# Antibody substitutions against a DUF342 domain-containing protein

The target, a DUF342 domain-containing protein from a Chloroflexota bacterium: MMTATSEGASHQELTTELQALDRQLRNLSQQWEEVERAISQKIRQRRELIARQQETNQDHEAEINRLQSDVYALRDRLDQLRDSHLDFSALYRILQQAKA

The starting Fv, its heavy (H:) and light (L:) chains each numbered sequentially: VH: EVKLHQSGAELVNPGASVKISCKAPGYTNTVHIFEWVKQRPGHGLEWIGEIVAVLGYANYNEKFKDKATFTADTSSNTAYMQLSSLTSDDSAVYYCAKLLFVYWGQGTTVTVSS VL: DIELTQSPSSMYASLGERVTITCKASQDIKDSLNWFQQKPGKSPKTLIYHANNLADGVPSRFSGSGSGQDYSLIISSLEFEDMGIYYCLQVYRTPLTFGGGTKLELK

Structure prediction before any mutation:
Amino acid sequence: MMTATSEGASHQELTTELQALDRQLRNLSQQWEEVERAISQKIRQRRELIARQQETNQDHEAEINRLQSDVYALRDRLDQLRDSHLDFSALYRILQQAKA
Amino acid sequence: EVKLHQSGAELVNPGASVKISCKAPGYTNTVHIFEWVKQRPGHGLEWIGEIVAVLGYANYNEKFKDKATFTADTSSNTAYMQLSSLTSDDSAVYYCAKLLFVYWGQGTTVTVSS
Amino acid sequence: DIELTQSPSSMYASLGERVTITCKASQDIKDSLNWFQQKPGKSPKTLIYHANNLADGVPSRFSGSGSGQDYSLIISSLEFEDMGIYYCLQVYRTPLTFGGGTKLELK
């Protein structure tokens, strides 16, 4: 006996909400990929500056440290995206089961 | 990284009720879904149910629908589980969890005196 | 209800040994399976979520594999700190259900 779905949102309303959640989950996955690419770029840039500093004896230490700080910030962003994705995935499961 | 803090151990009489709290760290703009689990030796782990805190929507395991009641306070990121009409079978460790059980609380031991 | 069957129920293993614990679901759970470890008197600690994603702070010697109904937790080289009980949990459909556990002891 289903009391919540018989008195609550219609099958069509739940389908619309599930489609919106699916788009949001895909969007979070896309953001994840973009942040991962940005991390890779920052790591490569940092490695290049370290090599240039060794070759030229020019001081790039401030820029090297800033790039490392950028990587830490981007990794924090990845943690936030993962947690959001897990939350919305849990909600998707709950609504999918309510529709069934 | 995320620490769920549960209220302390309870020693209660048969027939009484107990209310266990579970506080999550303040994350802005997240959906707050809390899961509740019972653990007893010899009975393994049992899912009690879940609450979507923002909506007040609760989903109970049929075995526990007459035993447990979930509430939540979204402003403090705290979920509550009330256990009613306690018997010795309710003596257990109770856990809360979040993010599809990626993070677990420390557990709350409930002992129902005989 | 989705039933999870863990194997073995208990085992002894030596330091450095590769350990494999299996979890079989009664139906396809679409990779919605977590693995967690519990030591005596402690709360659970999730090792793997969504079948093969390593949780934060978990050593890389832990990995998960499988799909559909058949899942495995693998410890590539057993360490002393890995003793405890391991559980699988499906988060696909309510009621959410747990495996019976696998007790891992040092030989």
């Amino acid at each position: 006996m289903m009391t919540a779905t018989s008195e609550g949102a219609s099958h069509q309303e739940l389908t619309t909400e599930l489609q919106a959640l699916d788009r949001q989950l895909r969007n979070l996955s896309q953001q994840w990929e973009e942040v991962e690419r940005a991390i890779s770029q920052k790591i490569r840039q940092r490695r290049e500056l370290i090599a240039r500093q060794q070759e030229t004896n020019q001081d790039h230490e401030a820029e090297i440290n800033r790039l490392q700080s950028d990587v830490y910030a981007l990794r924090d962003r990845l943690d936030q995206l993962r947690d959001s994705h897990l939350d919305f995935s849990a909600l998707y499961r709950i609504l999918q089961q309510a529709k069934a | 990284e995320v620490k769920l803090h549960q209220s302390g151990a309870e020693l209660v009489n048969p027939g009484a009720s107990v209310k266990i709290s579970c506080k999550a760290p303040g994350y802005t703009n997240t959906v707050h879904i809390f899961e509740w689990v019972k653990q007893r030796p010899g009975h393994g782990l049992e899912w009690i149910g879940e609450i979507v805190a923002v909506l007040g929507y609760a989903n109970y395991n049929e075995k526990f629908k007459d035993k447990a009641t979930f509430t939540a306070d979204t402003s403090s990121n705290t979920a509550y589980m009330q256990l009613s009409s306690l018997t010795s079978d309710d003596s257990a460790v109770y856990y809360c969890a979040k993010l599809l059980f990626v993070y677990w609380g420390q557990g709350t031991t409930v002992t129902v005196s005989s | 209800d989705i039933e999870l069957t863990q194997s073995p129920s208990s085992m002894y293993a030596s330091l450095g040994e590769r350990v494999t614990i299996t979890c079989k679901a009664s139906q396809d759970i679409k990779d919605s399976l977590n693995w967690f470890q519990q030591k005596p008197g402690k709360s659970p600690k999730t090792l793997i979520y969504h079948a093969n994603n390593l949780a934060d702070g978990v050593p890389s010697r832990f990995s998960g594999s499988g799909s559909g109904q058949d899942y495995s937790l693998i410890i590539s080289s057993l360490e002393f700190e890995d003793m405890g009980i391991y559980y699988c949990l499906q988060v696909y459909r309510t009621p959410l259900t747990f495996g019976g556990g696998t007790k891992l002891e040092l030989k």

All structures and changes in binding here are computed, not measured.

## L: serine 32 to tyrosine

Serine 32 to tyrosine in CDR-L1: keep or toss, binding-wise?

Result: Toss; predicted binding worsens. L:Ser32 has no stable contact with the target, and with tyrosine the complex cannot be placed reliably, so contacts offer no explanation. The starting design remains the incumbent.

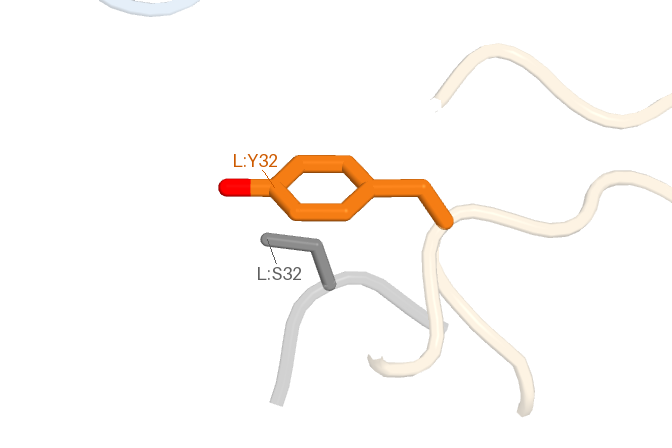
L: serine 32 to tyrosine, with no target residue near enough to draw; close-ups show old side chains gray, new ones orange and target residues blue. Here and below, any dashes link polar atoms that lie close in one sampled model; the discussion ignores those that don't recur across predictions.

## L: threonine 94 to isoleucine

Could threonine 94 to isoleucine, in CDR-L3, give the binder a tighter hold on the target?

Result: No, a looser predicted hold, so the incumbent stays. L:Thr94 rests against target Gln97 and hydrogen-bonds to it through both side chain and backbone. Isoleucine, larger and lacking a hydroxyl, keeps only the backbone bond. The pose shifts, separating H:Val31 from target Phe88 and H:Tyr103 from target Arg82, which suggests a poor fit for the extra bulk.

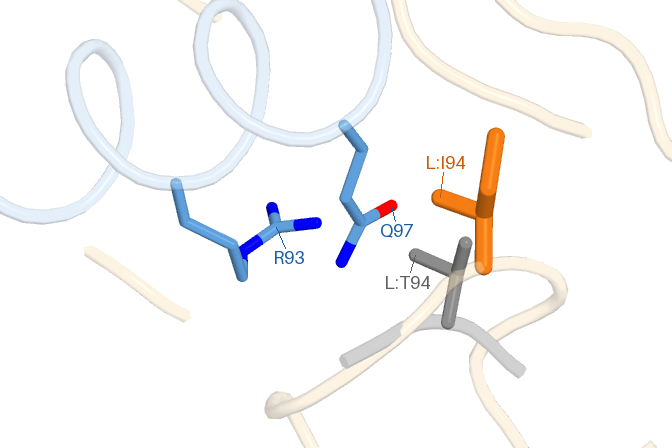
L: threonine 94 to isoleucine, with target Arg93 and Gln97.

## H: leucine 99 to isoleucine and L: tyrosine 92 to methionine

For binding, is this mutant of CDR-H3 and CDR-L3 an upgrade or a downgrade?

Result: Neither; a predicted sideways move that leaves the incumbent in place. H:Ile99 lies against target Asp83, Leu86 and Asp87, as leucine does, and offers the aspartates no polar partner either. L:Met92, like tyrosine, only grazes the target. Elsewhere, H:Val52 gains contact with target Leu91 while H:Val102 loses target Leu86.

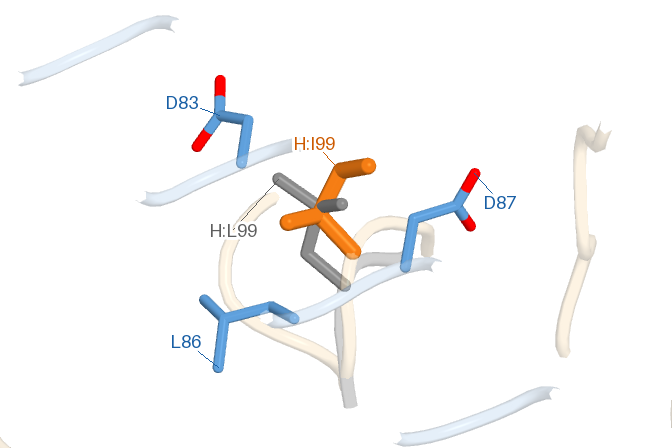
H: leucine 99 to isoleucine, with target Asp83, Leu86 and Asp87.

## H: leucine 100 to isoleucine

Leucine 100 to isoleucine in CDR-H3: keep or toss?

Result: Toss; computed binding worsens. The incumbent's H:Leu100 sits against target Ala90, whereas the mutant yields no trustworthy complex. Isoleucine branches closer to the backbone and may crowd the loop, but there are no contacts to confirm this.

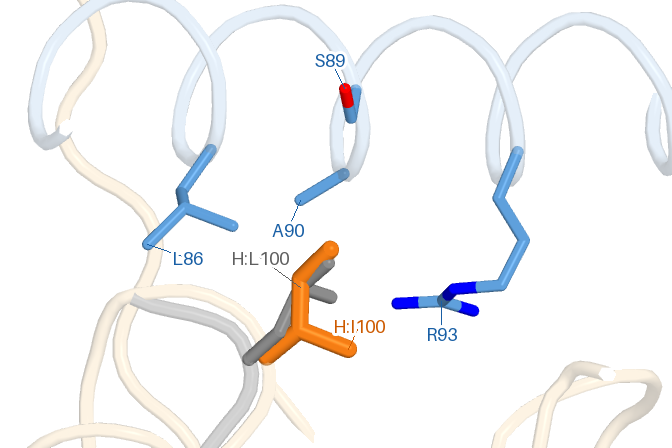
H: leucine 100 to isoleucine, with target Leu86, Ser89, Ala90 and Arg93.

## H: leucine 99 to threonine

Could leucine 99 to threonine, in CDR-H3, tighten the hold?

Result: Yes, a tighter predicted hold, and this mutant becomes the incumbent. H:Thr99 preserves the packing against target Asp83, Leu86 and Asp87 and adds a hydrogen bond to Asp87. That aspartate also gains a hydrogen bond from H:Asn29 and a salt bridge with H:Lys98.

Satisfying the carboxylate, which neither leucine nor isoleucine can do, probably outweighs the losses: H:Val102 leaves target Leu86, and L:Val91 gives up its backbone bond to target Arg93. H:Val52 also reaches target Leu91.

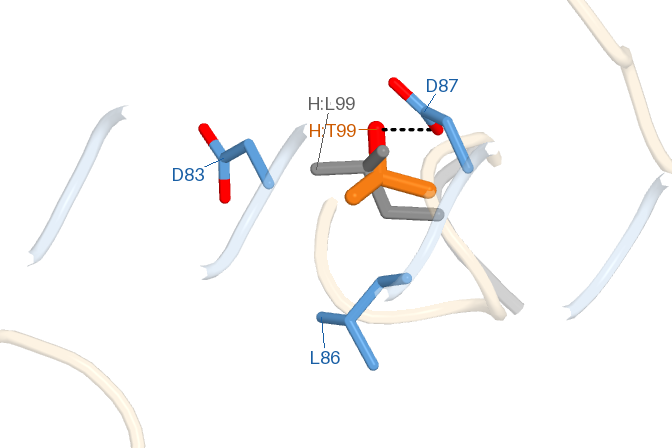
H: leucine 99 to threonine, with target Asp83, Leu86 and Asp87.

## L: serine 32 to tyrosine, alongside H:Thr99

On the new incumbent, is this CDR-L1 substitution an upgrade or a downgrade?

Result: A predicted downgrade, and the serine stays. L:Ser32 still has no steady partner, while L:Tyr32 leans on target Gln19 and hydrogen-bonds to target Asp22. Those contacts belong to a different pose, however, so they are not simply additions to the existing interface.

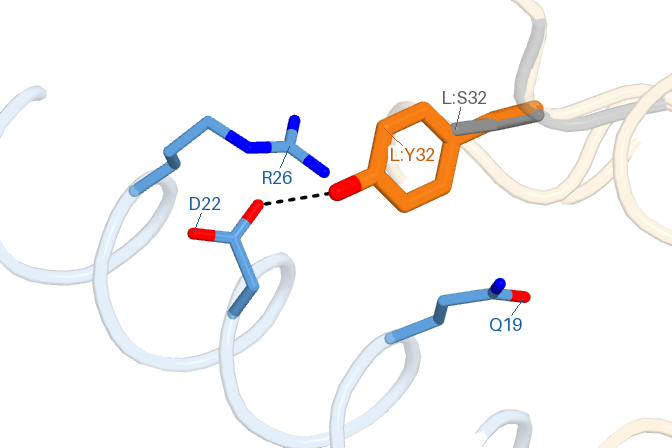
L: serine 32 to tyrosine, with target Gln19, Asp22 and Arg26 and the old binder overlaid on the new pose.

## H: leucine 100 to arginine and L: tyrosine 92 to phenylalanine

These CDR-H3 and CDR-L3 substitutions together: keep or toss?

Result: Keep; predicted binding improves, and both enter the incumbent. H:Arg100 lies against target Leu86 and Ala90 just as leucine does, since arginine's long, unbranched stem can serve as a hydrophobic surface. L:Tyr92 only brushes target Arg93 and Gln97, whereas L:Phe92 makes a backbone hydrogen bond to Gln97. This mutant alone cannot tell us which substitution matters.

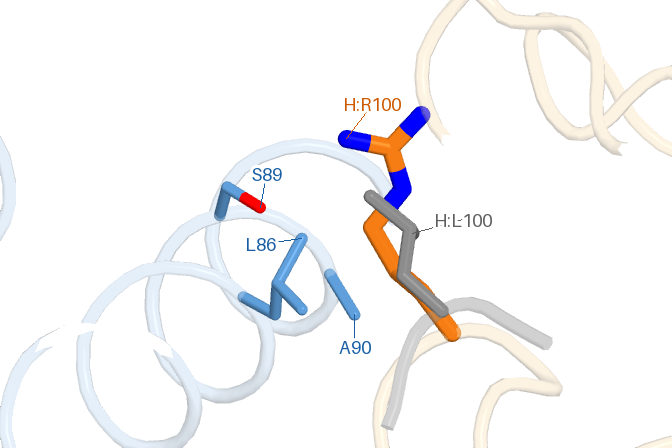
H: leucine 100 to arginine, with target Leu86, Ser89 and Ala90.

## L: phenylalanine 92 to tyrosine

Could restoring tyrosine at this CDR-L3 position give a tighter hold?

Result: No, the modelled hold stays similar, and L:Phe92 remains. Tyrosine loses the backbone bond to target Gln97 and returns to skimming the surface, at no clear cost. We can infer that H:Arg100 supplies most of the pair's gain, although its packing contacts do not show why.

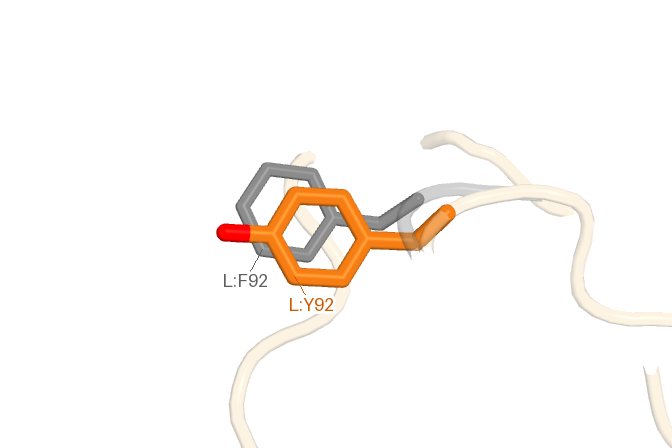
L: phenylalanine 92 to tyrosine, with no target residue near enough to draw.

## L: threonine 94 to glycine

Is glycine at this CDR-L3 position an upgrade or a downgrade?

Result: A predicted upgrade, and L:Gly94 joins the incumbent. Threonine's side-chain hydrogen bond to target Gln97 disappears, while the backbone bond survives. Glycine and isoleucine both lack the hydroxyl yet fare oppositely, so room or backbone freedom probably matters more here than that side-chain bond.

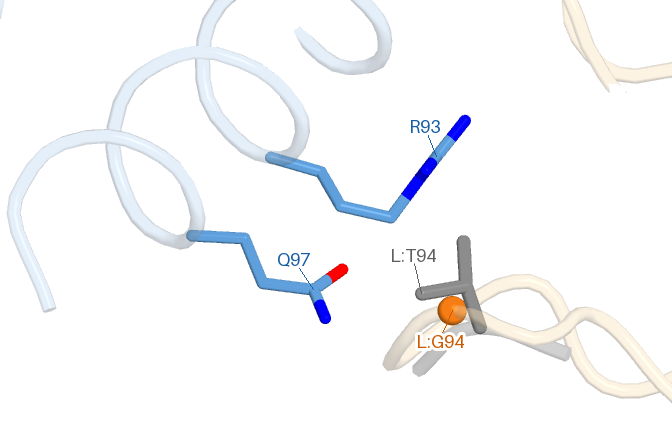
L: threonine 94 to glycine, with target Arg93 and Gln97.

## L: glycine 94 to lysine

Glycine 94 to lysine in CDR-L3: keep or toss?

Result: Toss; predicted binding worsens sharply. The incumbent's L:Gly94 meets target Gln97 through its backbone, but with lysine no dependable pose emerges. This fits a position with little room, though the added charge could also contribute.

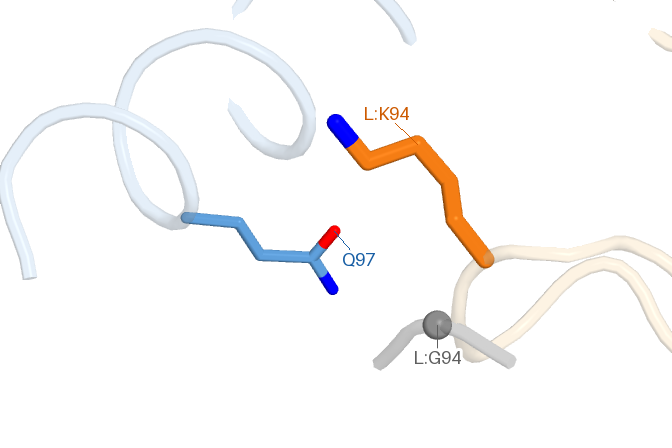
L: glycine 94 to lysine, with target Gln97.

## L: aspartate 56 to tyrosine

Could aspartate 56 to tyrosine, in CDR-L2, strengthen the hold?

Result: No, the predicted hold stays similar, and the incumbent stands. L:Asp56 forms a salt bridge with target Arg82 but also sits near the like charge of target Asp79. Tyrosine hardly reaches either. Losing an attraction and a repulsion together may roughly cancel out.

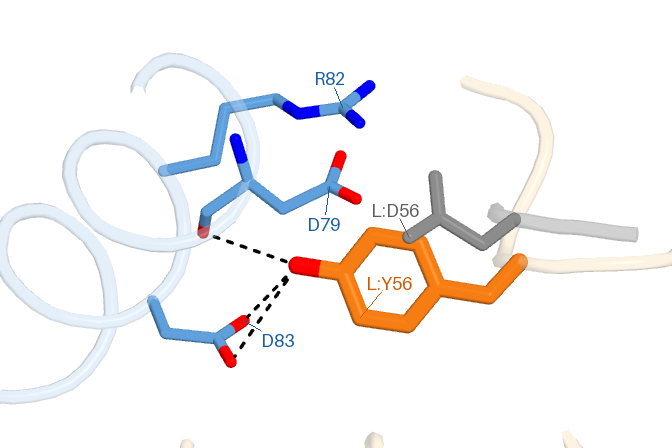
L: aspartate 56 to tyrosine, with target Asp79, Arg82 and Asp83.

## L: valine 91 to leucine

Is leucine at this CDR-L3 position an upgrade or a downgrade?

Result: Neither; a sideways move in the prediction, so L:Val91 stays. Both side chains make only glancing contact with target Arg93, and the extra carbon apparently finds nothing to cover.

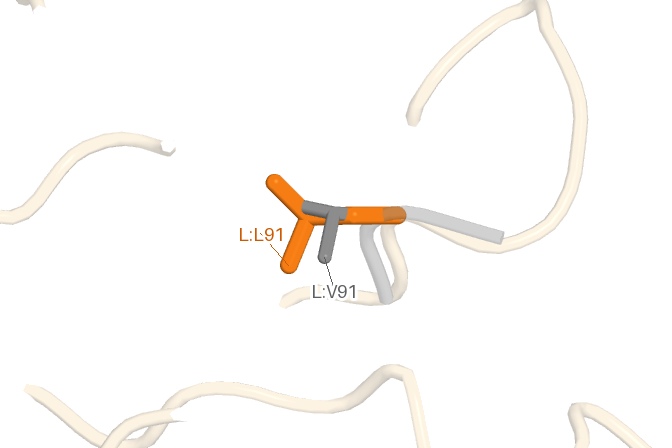
L: valine 91 to leucine, with no target residue near enough to draw.

## L: arginine 93 to asparagine

Arginine 93 to asparagine in CDR-L3: keep or toss?

Result: Either. Predicted binding is essentially unaffected, and the incumbent carries on. L:Arg93 just brushes the target's own Arg93 and Gln97. The shorter, neutral asparagine settles against Gln97, but neither that contact nor the removal of positive charge seems to count for much.

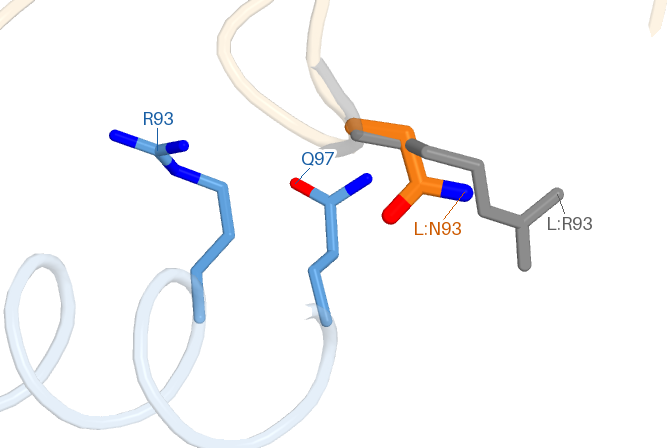
L: arginine 93 to asparagine, with target Arg93 and Gln97.

## L: phenylalanine 92 to isoleucine

Could isoleucine at this CDR-L3 position give a tighter hold?

Result: No, the computed hold stays similar, and phenylalanine is retained. In this incumbent L:Phe92 merely grazes target Arg93, and isoleucine does the same. An aromatic ring seems unnecessary at this edge of the interface.

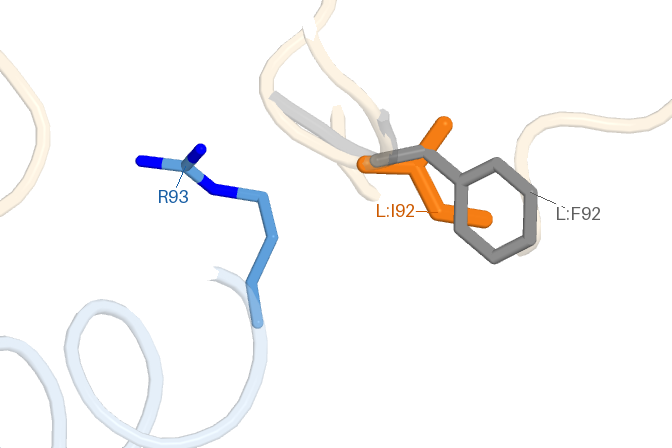
L: phenylalanine 92 to isoleucine, with target Arg93.

## H: tyrosine 57 to tryptophan

Is tryptophan at this CDR-H2 position an upgrade or a downgrade?

Result: Neither; a predicted sideways move, with no change of incumbent. H:Tyr57 rests on target Ile94, while the larger ring lies against target Thr5 and Leu95 instead. It appears to trade one patch of packing for another of similar worth.

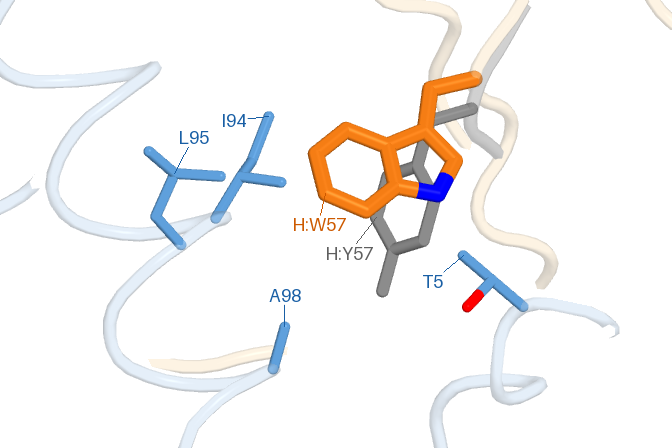
H: tyrosine 57 to tryptophan, with target Thr5, Ile94, Leu95 and Ala98.

## L: tyrosine 49 to histidine

Tyrosine 49 to histidine in the light-chain framework: keep or toss?

Result: Either. Modelled binding is about the same, so L:Tyr49 stays. Both rings lie against target Arg82 and Leu86, suggesting that a flat side chain suffices and the hydroxyl adds little.

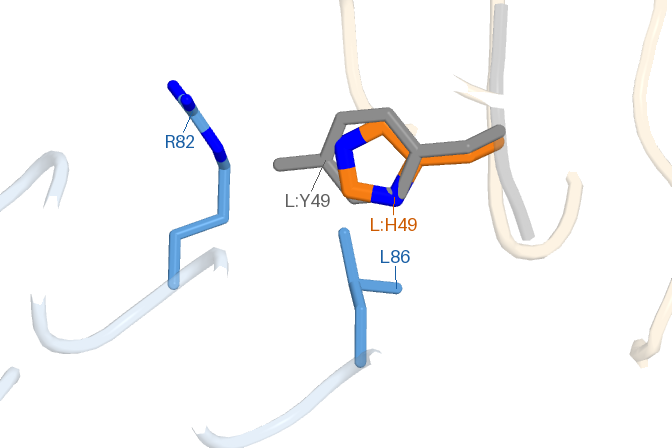
L: tyrosine 49 to histidine, with target Arg82 and Leu86.

## H: threonine 99 to histidine and L: tyrosine 49 to lysine

Could these substitutions, in CDR-H3 and the light-chain framework, tighten the hold together?

Result: No, a much looser predicted hold, and the incumbent keeps its place. H:His99 hydrogen-bonds to target Asp83 and Asp87 but loses threonine's packing against them and Leu86. L:Lys49 abandons target Arg82 and Leu86 for a salt bridge with Asp83.

The pose shifts, and H:Arg100 leaves target Ala90 to pair with the same aspartates. H:Glu35 loses its salt bridge to target Arg93, and H:Tyr103 its hydrogen bond to target Arg82. The new polar bonds apparently cannot repay these losses, though neither substitution can be blamed alone.

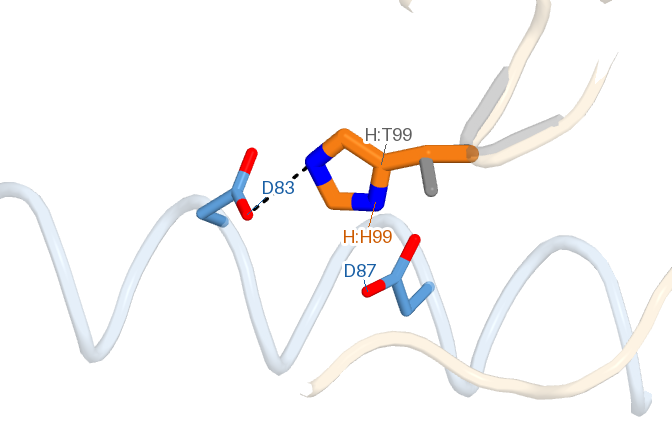
H: threonine 99 to histidine, with target Asp83 and Asp87 and the old binder overlaid on the new pose.

## H: threonine 30 to proline

Is proline at this CDR-H1 position an upgrade or a downgrade?

Result: Neither; predicted binding moves sideways, and the incumbent is unchanged. H:Thr30 has no lasting target contact, and proline only just reaches target Phe88. The loop seems to accept a stiffer backbone without profiting from it.

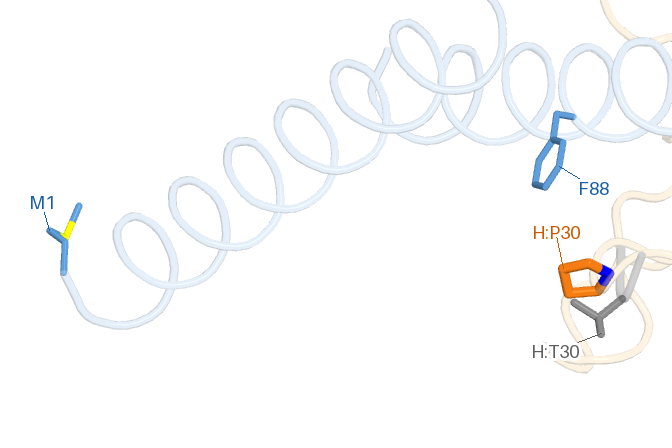
H: threonine 30 to proline, with target Met1 and Phe88.

## The final design

The best design overall carries H:Thr99, H:Arg100, L:Phe92 and L:Gly94: VH: EVKLHQSGAELVNPGASVKISCKAPGYTNTVHIFEWVKQRPGHGLEWIGEIVAVLGYANYNEKFKDKATFTADTSSNTAYMQLSSLTSDDSAVYYCAKTRFVYWGQGTTVTVSS VL: DIELTQSPSSMYASLGERVTITCKASQDIKDSLNWFQQKPGKSPKTLIYHANNLADGVPSRFSGSGSGQDYSLIISSLEFEDMGIYYCLQVFRGPLTFGGGTKLELK

It is predicted to bind far better than the starting Fv, with moderate confidence in the modelled interface.

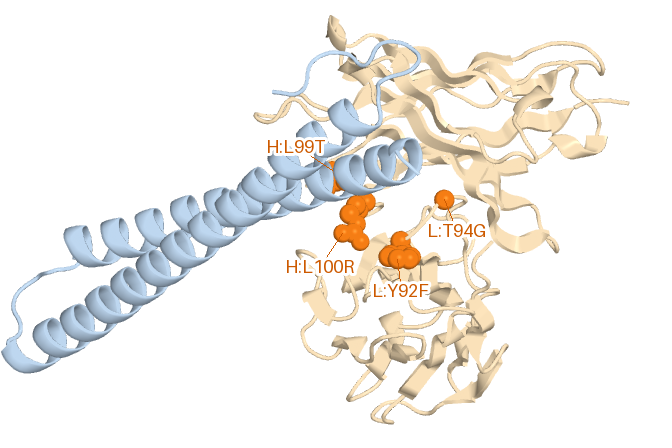
The final complex, with the target pale blue, the binder pale orange and side chains that differ from the start as orange spheres.

## What does this target want from a binder?

The predictions favor hydrophobic cover along the target's helical stretch from Asp79 to Ala98, with polar partners placed so that the packing survives. H:Val31, H:Ile33, H:Val52 and H:Tyr57 cover target Phe88, Ala90, Leu91 and Ile94. H:Glu35 and H:Glu50 form salt bridges with target Arg93, while L:Leu96 lies against it. Of these positions, only H:57 is varied here, and it accepts either tyrosine or tryptophan.

In CDR-H3, the favored residue at H:99 is a small threonine that both packs and hydrogen-bonds to target Asp87, beside the salt bridge from H:Lys98. At H:100 it is arginine, which spans target Leu86 and Ala90 and, in the final model, hydrogen-bonds to target Ser89. In the light chain, the predictions favor glycine at L:94, meeting target Gln97 through its backbone, and accept either tyrosine or histidine at L:49 over target Arg82 and Leu86.

The substitutions tried at L:56, L:91, L:92, L:93 and H:30 make little predicted difference. The predictions disfavor isoleucine or lysine at L:94, isoleucine at H:100, tyrosine at L:32, and the pairing of H:His99 with L:Lys49, which gains bonds to the target's aspartates while giving up the packing around Leu86.